# Varying a nanobody against a glutaredoxin domain-containing protein

The nanobody in this study covered a patch of loops and adjoining helices on its target, a glutaredoxin domain-containing protein. One part of the patch held a cysteine-proline-tyrosine-cysteine motif, while the rest offered nonpolar side chains and exposed backbone available for hydrogen bonding. All structures and outcomes described here were predicted by computer models, and none was checked in the laboratory.

Target sequence: MTNVATVYSTTTCPYCTMMKNYLTEQNIEFEEVLLTTEEEKKKLVEETGQMGVPQTKLNGKWILGFNPEAVQEALKG

Starting nanobody: QVQLVESGGALVQPGGSLRLSCAASGFTISTYDMRWYRQAPGKEREWVAAIAAIGGITTYEDSVKGRFTISRDDARNTVYLQMNSLKPEDTAVYYCAADRVLEGIFYNFDEDELHWGQGTQVTVSS

In silico complex, binder last:
């Protein structure tokens, strides 16, 4: 089984676009969860403590914001 | 000290074009994400467009995509909104906002933390 990243995003967010572009360039498969309601945003914040997007879960680790270094660390396992 | 001043709002006919400017002072926009919002009479303020400090990636609200272009000139400390093919529903006060790129390089949900301009009136005659 391959681990697939999950990117939590909004349509307003340029760094969400940047993160998805980065994952594509790195050949990391991902799915996107588009947050469209305040309730969805609140649930994510309750999980991670971050008041914004992108938030990416990869190999059981949360990557908060656009952070290529954290992505590479998560790939190491 | 920190200030954003929008300009370029005017009365235009449907189908016309305007370019709005947002000049920053008291800080440099190079480390800030910049956003445009608008508020029509009797409506809540809504997001229009954003441009990232890093990578220059832009996003647009669906109803303006293809008609509006956000851009930044960090050397002039100014952000622009080029508005083409204007429609009466684009009538609003347009606000520029700045989001400081701190902690992890993310899009902040908390609009109260942004630096806001005073707004410029755009009226598309109907």
């Amino acid at each position: 089984m391959t681990n697939v990243a999950t990117v939590y995003s909004t349509t307003t967010c340029p760094y969400c676009t940047m993160m998805k572009n980065y994952l594509t360039e790195q050949n990391i498969e991902f799915e996107e969860v588009l947050l469209t309601t305040e309730e969805e945003k609140k649930k994510l914040v309750e999980e991670t403590g971050q008041m914004g997007v992108p938030q990416t879960k990869l190999n059981g680790k949360w990557i908060l914001g656009f952070n290529p270094e954290a992505v590479q660390e998560a790939l190491k396992g | 000290q920190v200030q954003l001043v929008e300009s370029g709002g005017a009365l235009v006919q449907p189908g016309g074009s305007l370019r709005l400017s947002c000049a920053a002072s008291g800080f440099t926009i190079s480390t800030y994400d910049m956003r445009w919002y608008r508020q029509a009479p009797g409506k809540e303020r809504e997001w229009v467009a954003a441009i990232a400090a890093i990578g220059g990636i832009t996003t647009y609200e669906d109803s303006v995509k293809g008609r509006f272009t956000i851009s930044r000139d960090d050397a002039r400390n100014t952000v622009y909104l080029q508005m083409n093919s204007l429609k009466p529903e684009d009538t609003a006060v347009y606000y520029c906002a700045a989001d400081r790129v701190l902690e992890g390089i993310f899009y902040n949900f908390d609009e109260d933390e942004l630096h806001w301009g005073q707004g410029t009136q755009v009226t598309v005659s109907s």

Residues are numbered sequentially along each chain, not by an antibody convention. Of the binder's three binding loops, CDR1 met target Y15, CDR2 lay across target P14 and its neighbours, and CDR3 formed backbone hydrogen bonds with target M51, V53 and F66. Each round made one mutation in the baseline, meaning the best design up to that point, and was judged against it.

## Round 1: I105Y

The CDR3 mutation I105Y was predicted to stabilize the complex greatly, and it became the baseline. Like the isoleucine, the tyrosine lay against target Y15 and F66 and made a backbone hydrogen bond with F66. Nearby, binder F106 gained contact with target M51 and V53, and binder Y107 with the same valine. An aromatic ring may have suited its aromatic neighbours better and helped seat the adjoining loop.

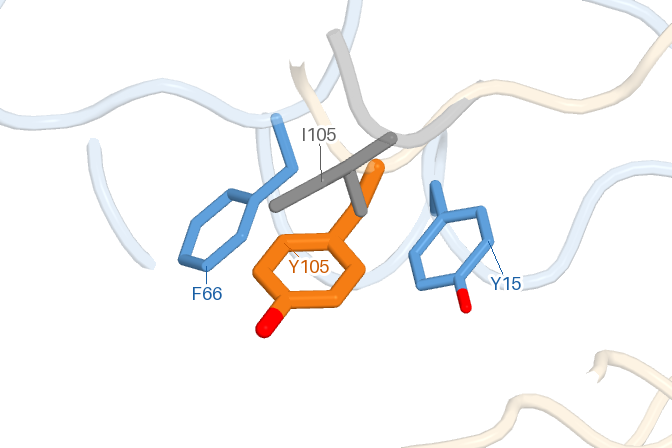
I105Y beside target Y15 and F66, with the old side chain in gray, the new one in orange and target residues in blue. Each close-up shows one of several predicted models, with close polar atoms joined by dashes; some don't hold up in repeat predictions, and the text doesn't count them.

## Round 2: A52S

In CDR2, A52S left predicted stability essentially unchanged, so the baseline kept its alanine. Both side chains rested on target P14 and Y15, although binder Y107 lost contact with target V53 in the variant. The small added hydroxyl apparently fitted, but it found no hydrogen bond partner on the target.

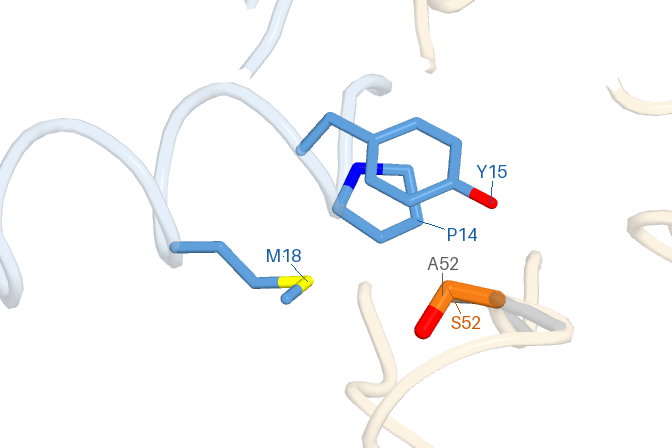
A52S with target P14, Y15 and M18.

## Round 3: I57V

Shortening a CDR2 side chain with I57V was predicted to stabilize the complex, and the mutation was carried forward. Valine touched the same helical target residues as isoleucine: P14, T17 and M18. Both side chains are nonpolar and branched, and the smaller may have fitted more comfortably, but the contacts alone did not explain the gain.

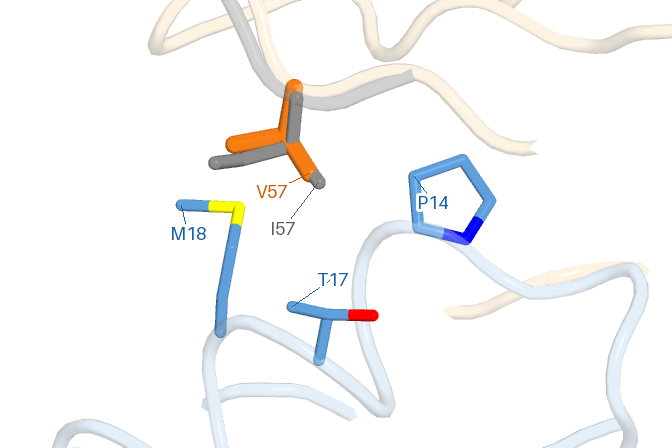
I57V with target P14, T17 and M18.

## Round 4: D33Y

D33Y, in CDR1, was predicted to destabilize the complex severely and was discarded. The aspartate had both leaned on target Y15 and hydrogen bonded to it, whereas the tyrosine variant could not be placed reliably on the target. A short carboxylate is a good acceptor for a tyrosine hydroxyl, and a bulky ring probably could not reproduce that arrangement in the same space.

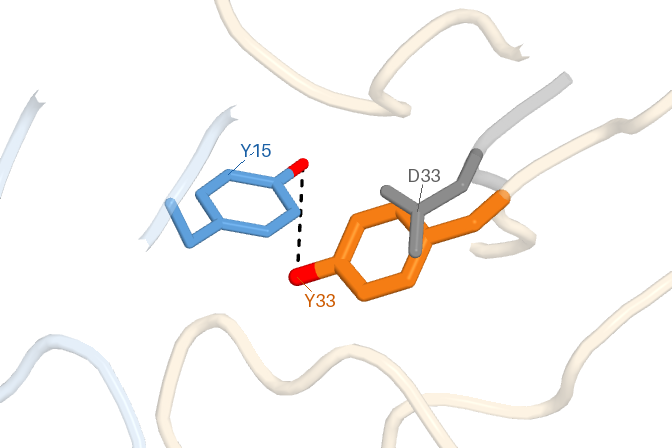
D33Y with target Y15.

## Round 5: G104V

The baseline next took up G104V, a CDR3 mutation predicted to stabilize the complex. Glycine had made a backbone hydrogen bond with target F66. Valine gave up that bond but reached target L64, on a strand. Bringing these nonpolar side chains together may have outweighed the loss, and replacing a flexible glycine may also have steadied the loop.

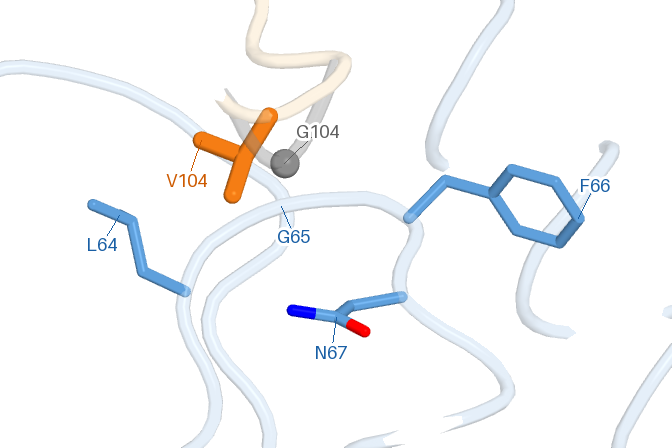
G104V with target L64, G65, F66 and N67.

## Round 6: V104Y

At the same position, V104Y was predicted neither to stabilize nor to destabilize the complex appreciably, and valine stayed. Tyrosine contacted target L64 just as valine had, and its larger ring gained no further partner. This suggested that reaching the leucine mattered more than the size of the side chain that reached it.

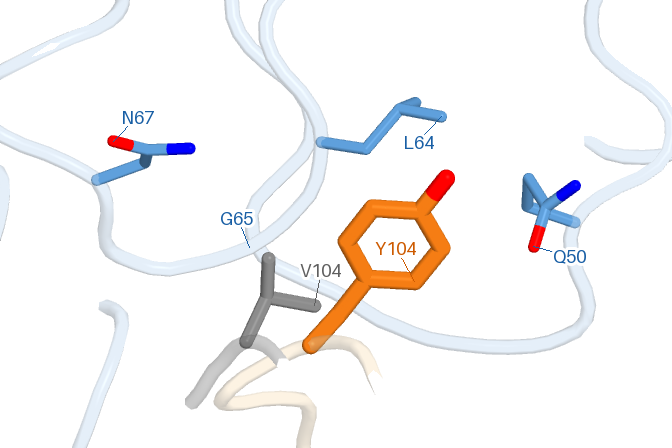
V104Y with target Q50, L64, G65 and N67.

## Round 7: A53Y

A large destabilization was predicted for the CDR2 mutation A53Y, which was not kept. In the baseline, the backbone of binder A53 formed a hydrogen bond with target Y15. The new tyrosine only grazed that residue, and the bond disappeared. Binder I54 gained contact with target Y15, but this seemingly did not compensate. Accommodating the ring may have shifted the loop out of hydrogen bonding position.

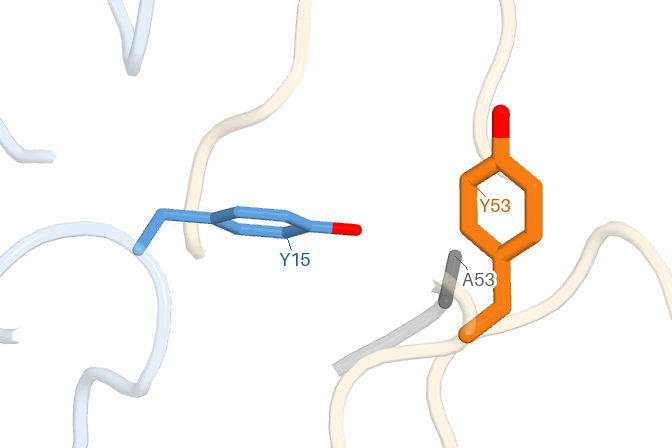
A53Y with target Y15.

## Round 8: F109L

F109L, in CDR3, was predicted to destabilize the complex strongly, so phenylalanine was retained. Its ring had nestled among target T10, K41, V45, M51, G52 and V53, while its backbone hydrogen bonded to that of M51. The leucine variant yielded no dependable bound structure. Leucine is also hydrophobic, so the site probably called for the size or flat shape of the ring as well.

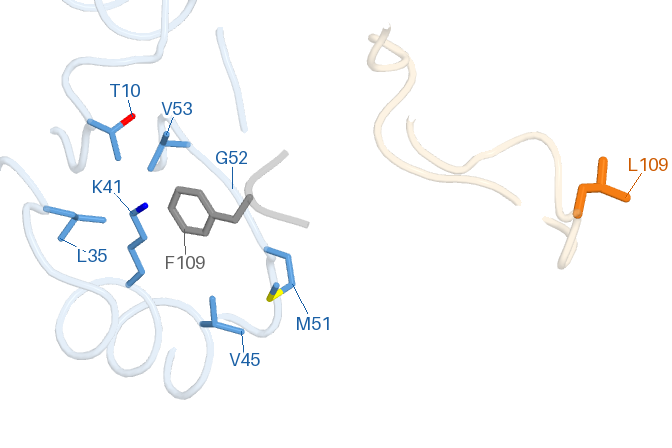
F109L laid onto the earlier design's pose, with target T10, L35, K41, V45, M51, G52 and V53.

## Round 9: N108D

Introducing a negative charge into CDR3 with N108D was predicted to destabilize the complex greatly, and the baseline stood. Either residue only brushed target M51 and G52. The differences lay nearby, where binder F106 lost contact with target L64 and binder F109 with target T10. Asparagine may have helped hold the loop's shape, perhaps through its amide, which can donate hydrogen bonds as a carboxylate cannot.

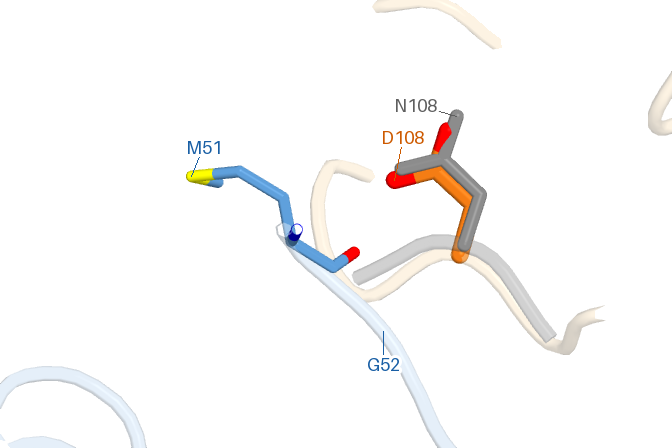
N108D with target M51 and G52.

## Round 10: D110E

The CDR3 mutation D110E made little difference to predicted stability and was not adopted. Aspartate had scarcely reached target M51, whereas the longer glutamate lay against it. Meanwhile, binder F106 lost contact with target V53. With the charge conserved, these small changes may have cancelled or simply mattered little.

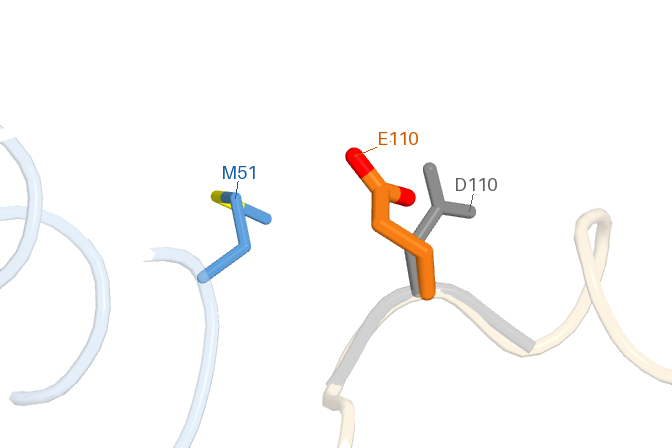
D110E with target M51.

## Round 11: Y105W

Enlarging a CDR3 ring with Y105W was predicted to destabilize the complex markedly, and tyrosine remained. In this baseline, binder Y105 rested on target Y15 and met target F66 through a backbone hydrogen bond. Tryptophan kept both interactions and added packing against F66, so the contacts did not account for the outcome. Its fused rings may have been too bulky to fit without strain.

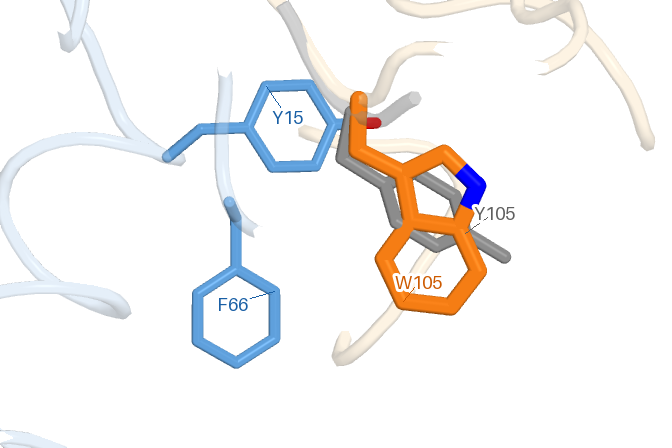
Y105W with target Y15 and F66.

## Round 12: F109A

F109A was predicted to destabilize the complex severely and was set aside. Alanine left only a methyl group where the CDR3 phenylalanine had reached target T10, helical K41 and V45, and the loop from M51 to V53. No trustworthy binding arrangement emerged. As with leucine, the likely cause was a failure to fill the space occupied by the ring.

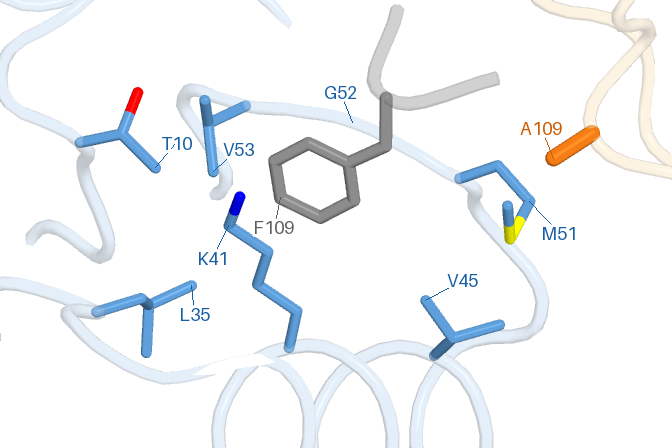
F109A laid onto the earlier design's pose, with target T10, L35, K41, V45, M51, G52 and V53.

## Round 13: I51V

Predicted stability was about the same after I51V in CDR2, and the baseline kept isoleucine. Both residues made only glancing contact with target P14, although binder I54 gained contact with target Y15 in the variant. Position 51 seemed to contribute too little surface to the interface for this conservative trimming to matter.

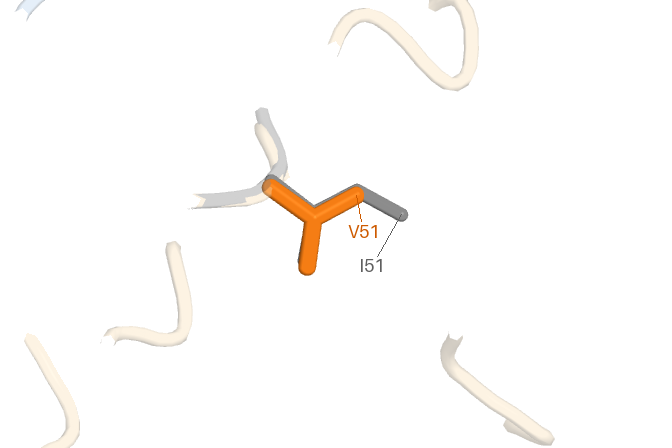
I51V, with no target residue close enough to be drawn.

## Round 14: A52V

For A52V in CDR2, the prediction was a large destabilization, and the mutation was dropped. Valine still touched target P14 and Y15, but the surrounding loop lost interactions. Binder A53 no longer hydrogen bonded to target Y15, binder I54 left target M18, and binder V57 left target T17. Since serine had been tolerated here, the branched bulk of valine probably pushed CDR2 away from the helix.

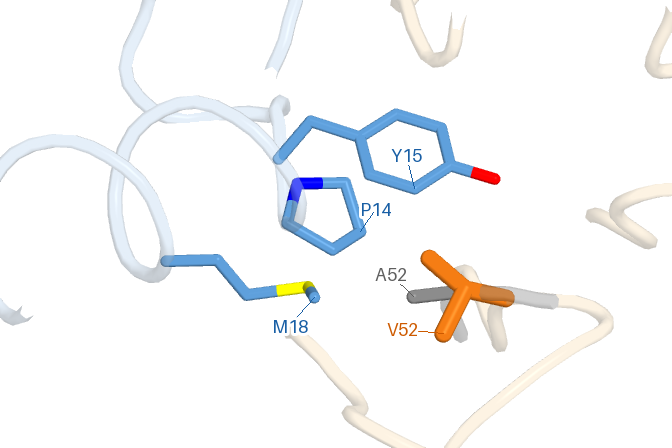
A52V with target P14, Y15 and M18.

## Round 15: F106I

F106I, in CDR3, was predicted to be roughly neutral and was not carried forward. Phenylalanine had contacted target M51, G52, V53 and L64. Isoleucine kept G52 and V53 and reached target G65, while binder F109 lost contact with target T10. An aromatic ring thus appeared dispensable at position 106, at least when another sizeable nonpolar group took its place.

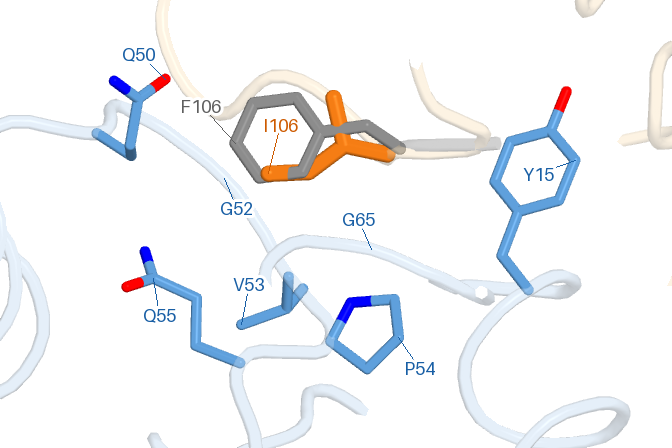
F106I with target Y15, Q50, G52, V53, P54, Q55 and G65.

## Round 16: A50Q

The CDR2 mutation A50Q was predicted to destabilize the complex strongly, leaving the baseline as it was. The alanine methyl had sat directly against target P14, and with glutamine the binder could not be positioned with confidence. A longer, polar side chain probably lacked room beside the proline, or lacked partners for its amide.

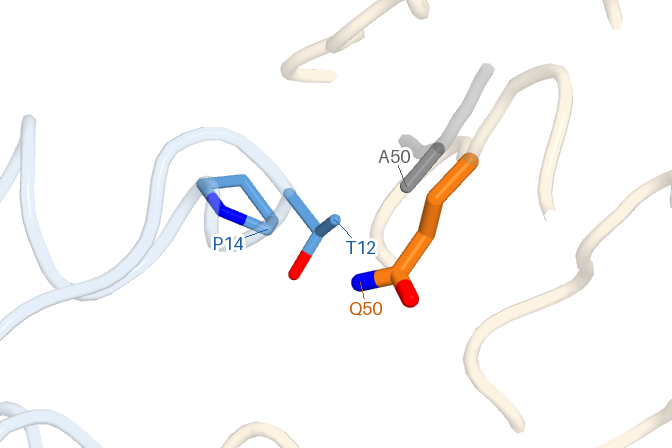
A50Q with target T12 and P14.

## Round 17: F109N

With F109N, the complex was predicted to be greatly destabilized, and the mutation was rejected. Phenylalanine had lain among largely nonpolar groups, including target V45, M51 and V53, whereas the asparagine variant gave no reliable model of the complex. A small polar amide is poorly matched to such surroundings. Together with leucine and alanine, it pointed to a need for a large hydrophobic ring at this CDR3 position.

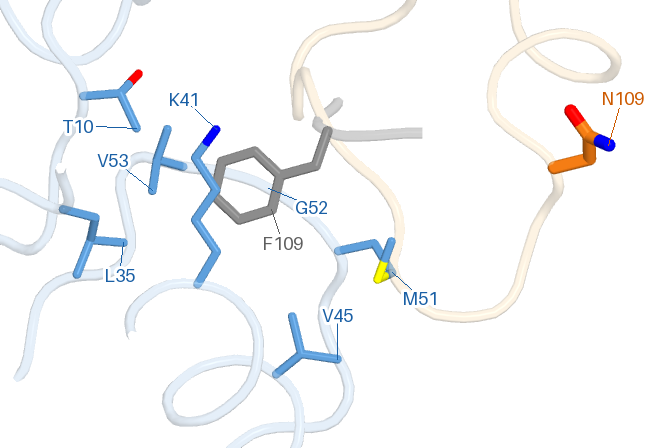
F109N laid onto the earlier design's pose, with target T10, L35, K41, V45, M51, G52 and V53.

## Round 18: N108V

N108V, in CDR3, was predicted to destabilize the complex sharply, so asparagine stayed. Valine skimmed target M51 and G52 just as asparagine had, but binder F109 lost contact with target T10. That loss had also accompanied the neutral F106I, so it was hardly a full explanation. Because charged and nonpolar replacements both fared poorly, asparagine plausibly had a role in shaping the loop.

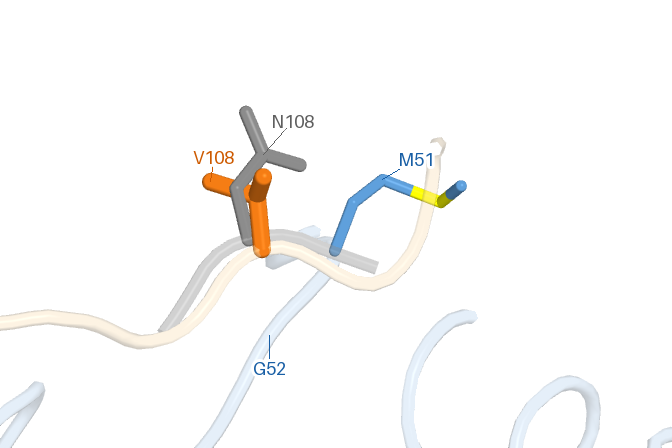
N108V with target M51 and G52.

## The resulting design and what the target favored

The best design combined I105Y, I57V and G104V. It was predicted to form a far more stable complex than the starting nanobody, and its interface was modelled with confidence.

Final nanobody: QVQLVESGGALVQPGGSLRLSCAASGFTISTYDMRWYRQAPGKEREWVAAIAAIGGVTTYEDSVKGRFTISRDDARNTVYLQMNSLKPEDTAVYYCAADRVLEVYFYNFDEDELHWGQGTQVTVSS

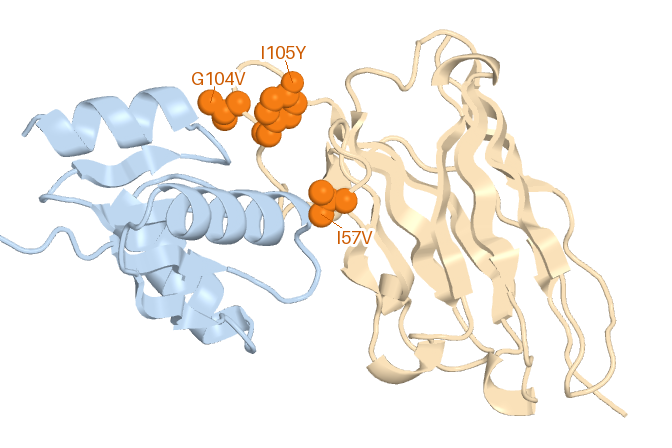
The whole final complex, with the target in pale blue, the binder in pale orange and the side chains that differ from the start as orange spheres.

In the binder's CDR3, the predictions favored phenylalanine at 109, seated among target T10, K41, V45 and M51 to V53, and tyrosine at 105 beside target Y15. Binder position 104 did better with a side chain that reached target L64, and position 106 accepted either phenylalanine or isoleucine. Backbone hydrogen bonds from binder Y105, Y107 and F109 tied the loop to target F66, V53 and M51, respectively. Binder W47, T59 and Y107 all contacted target T12 but were never varied, so their preferences remained unknown.

Around the target helix bearing P14 and Y15, the predictions favored compact binder residues: alanine at 50 and 53, alanine or serine at 52, valine at 57, and a hydrogen bonding aspartate at 33. They argued against bulky replacements at 33, 50, 52 and 53, tryptophan at 105, smaller nonaromatic residues at 109, and exchanging N108 merely because it made little contact. Overall, the modelled target preferred a binder with small side chains over this helix and closely fitted aromatic rings along CDR3.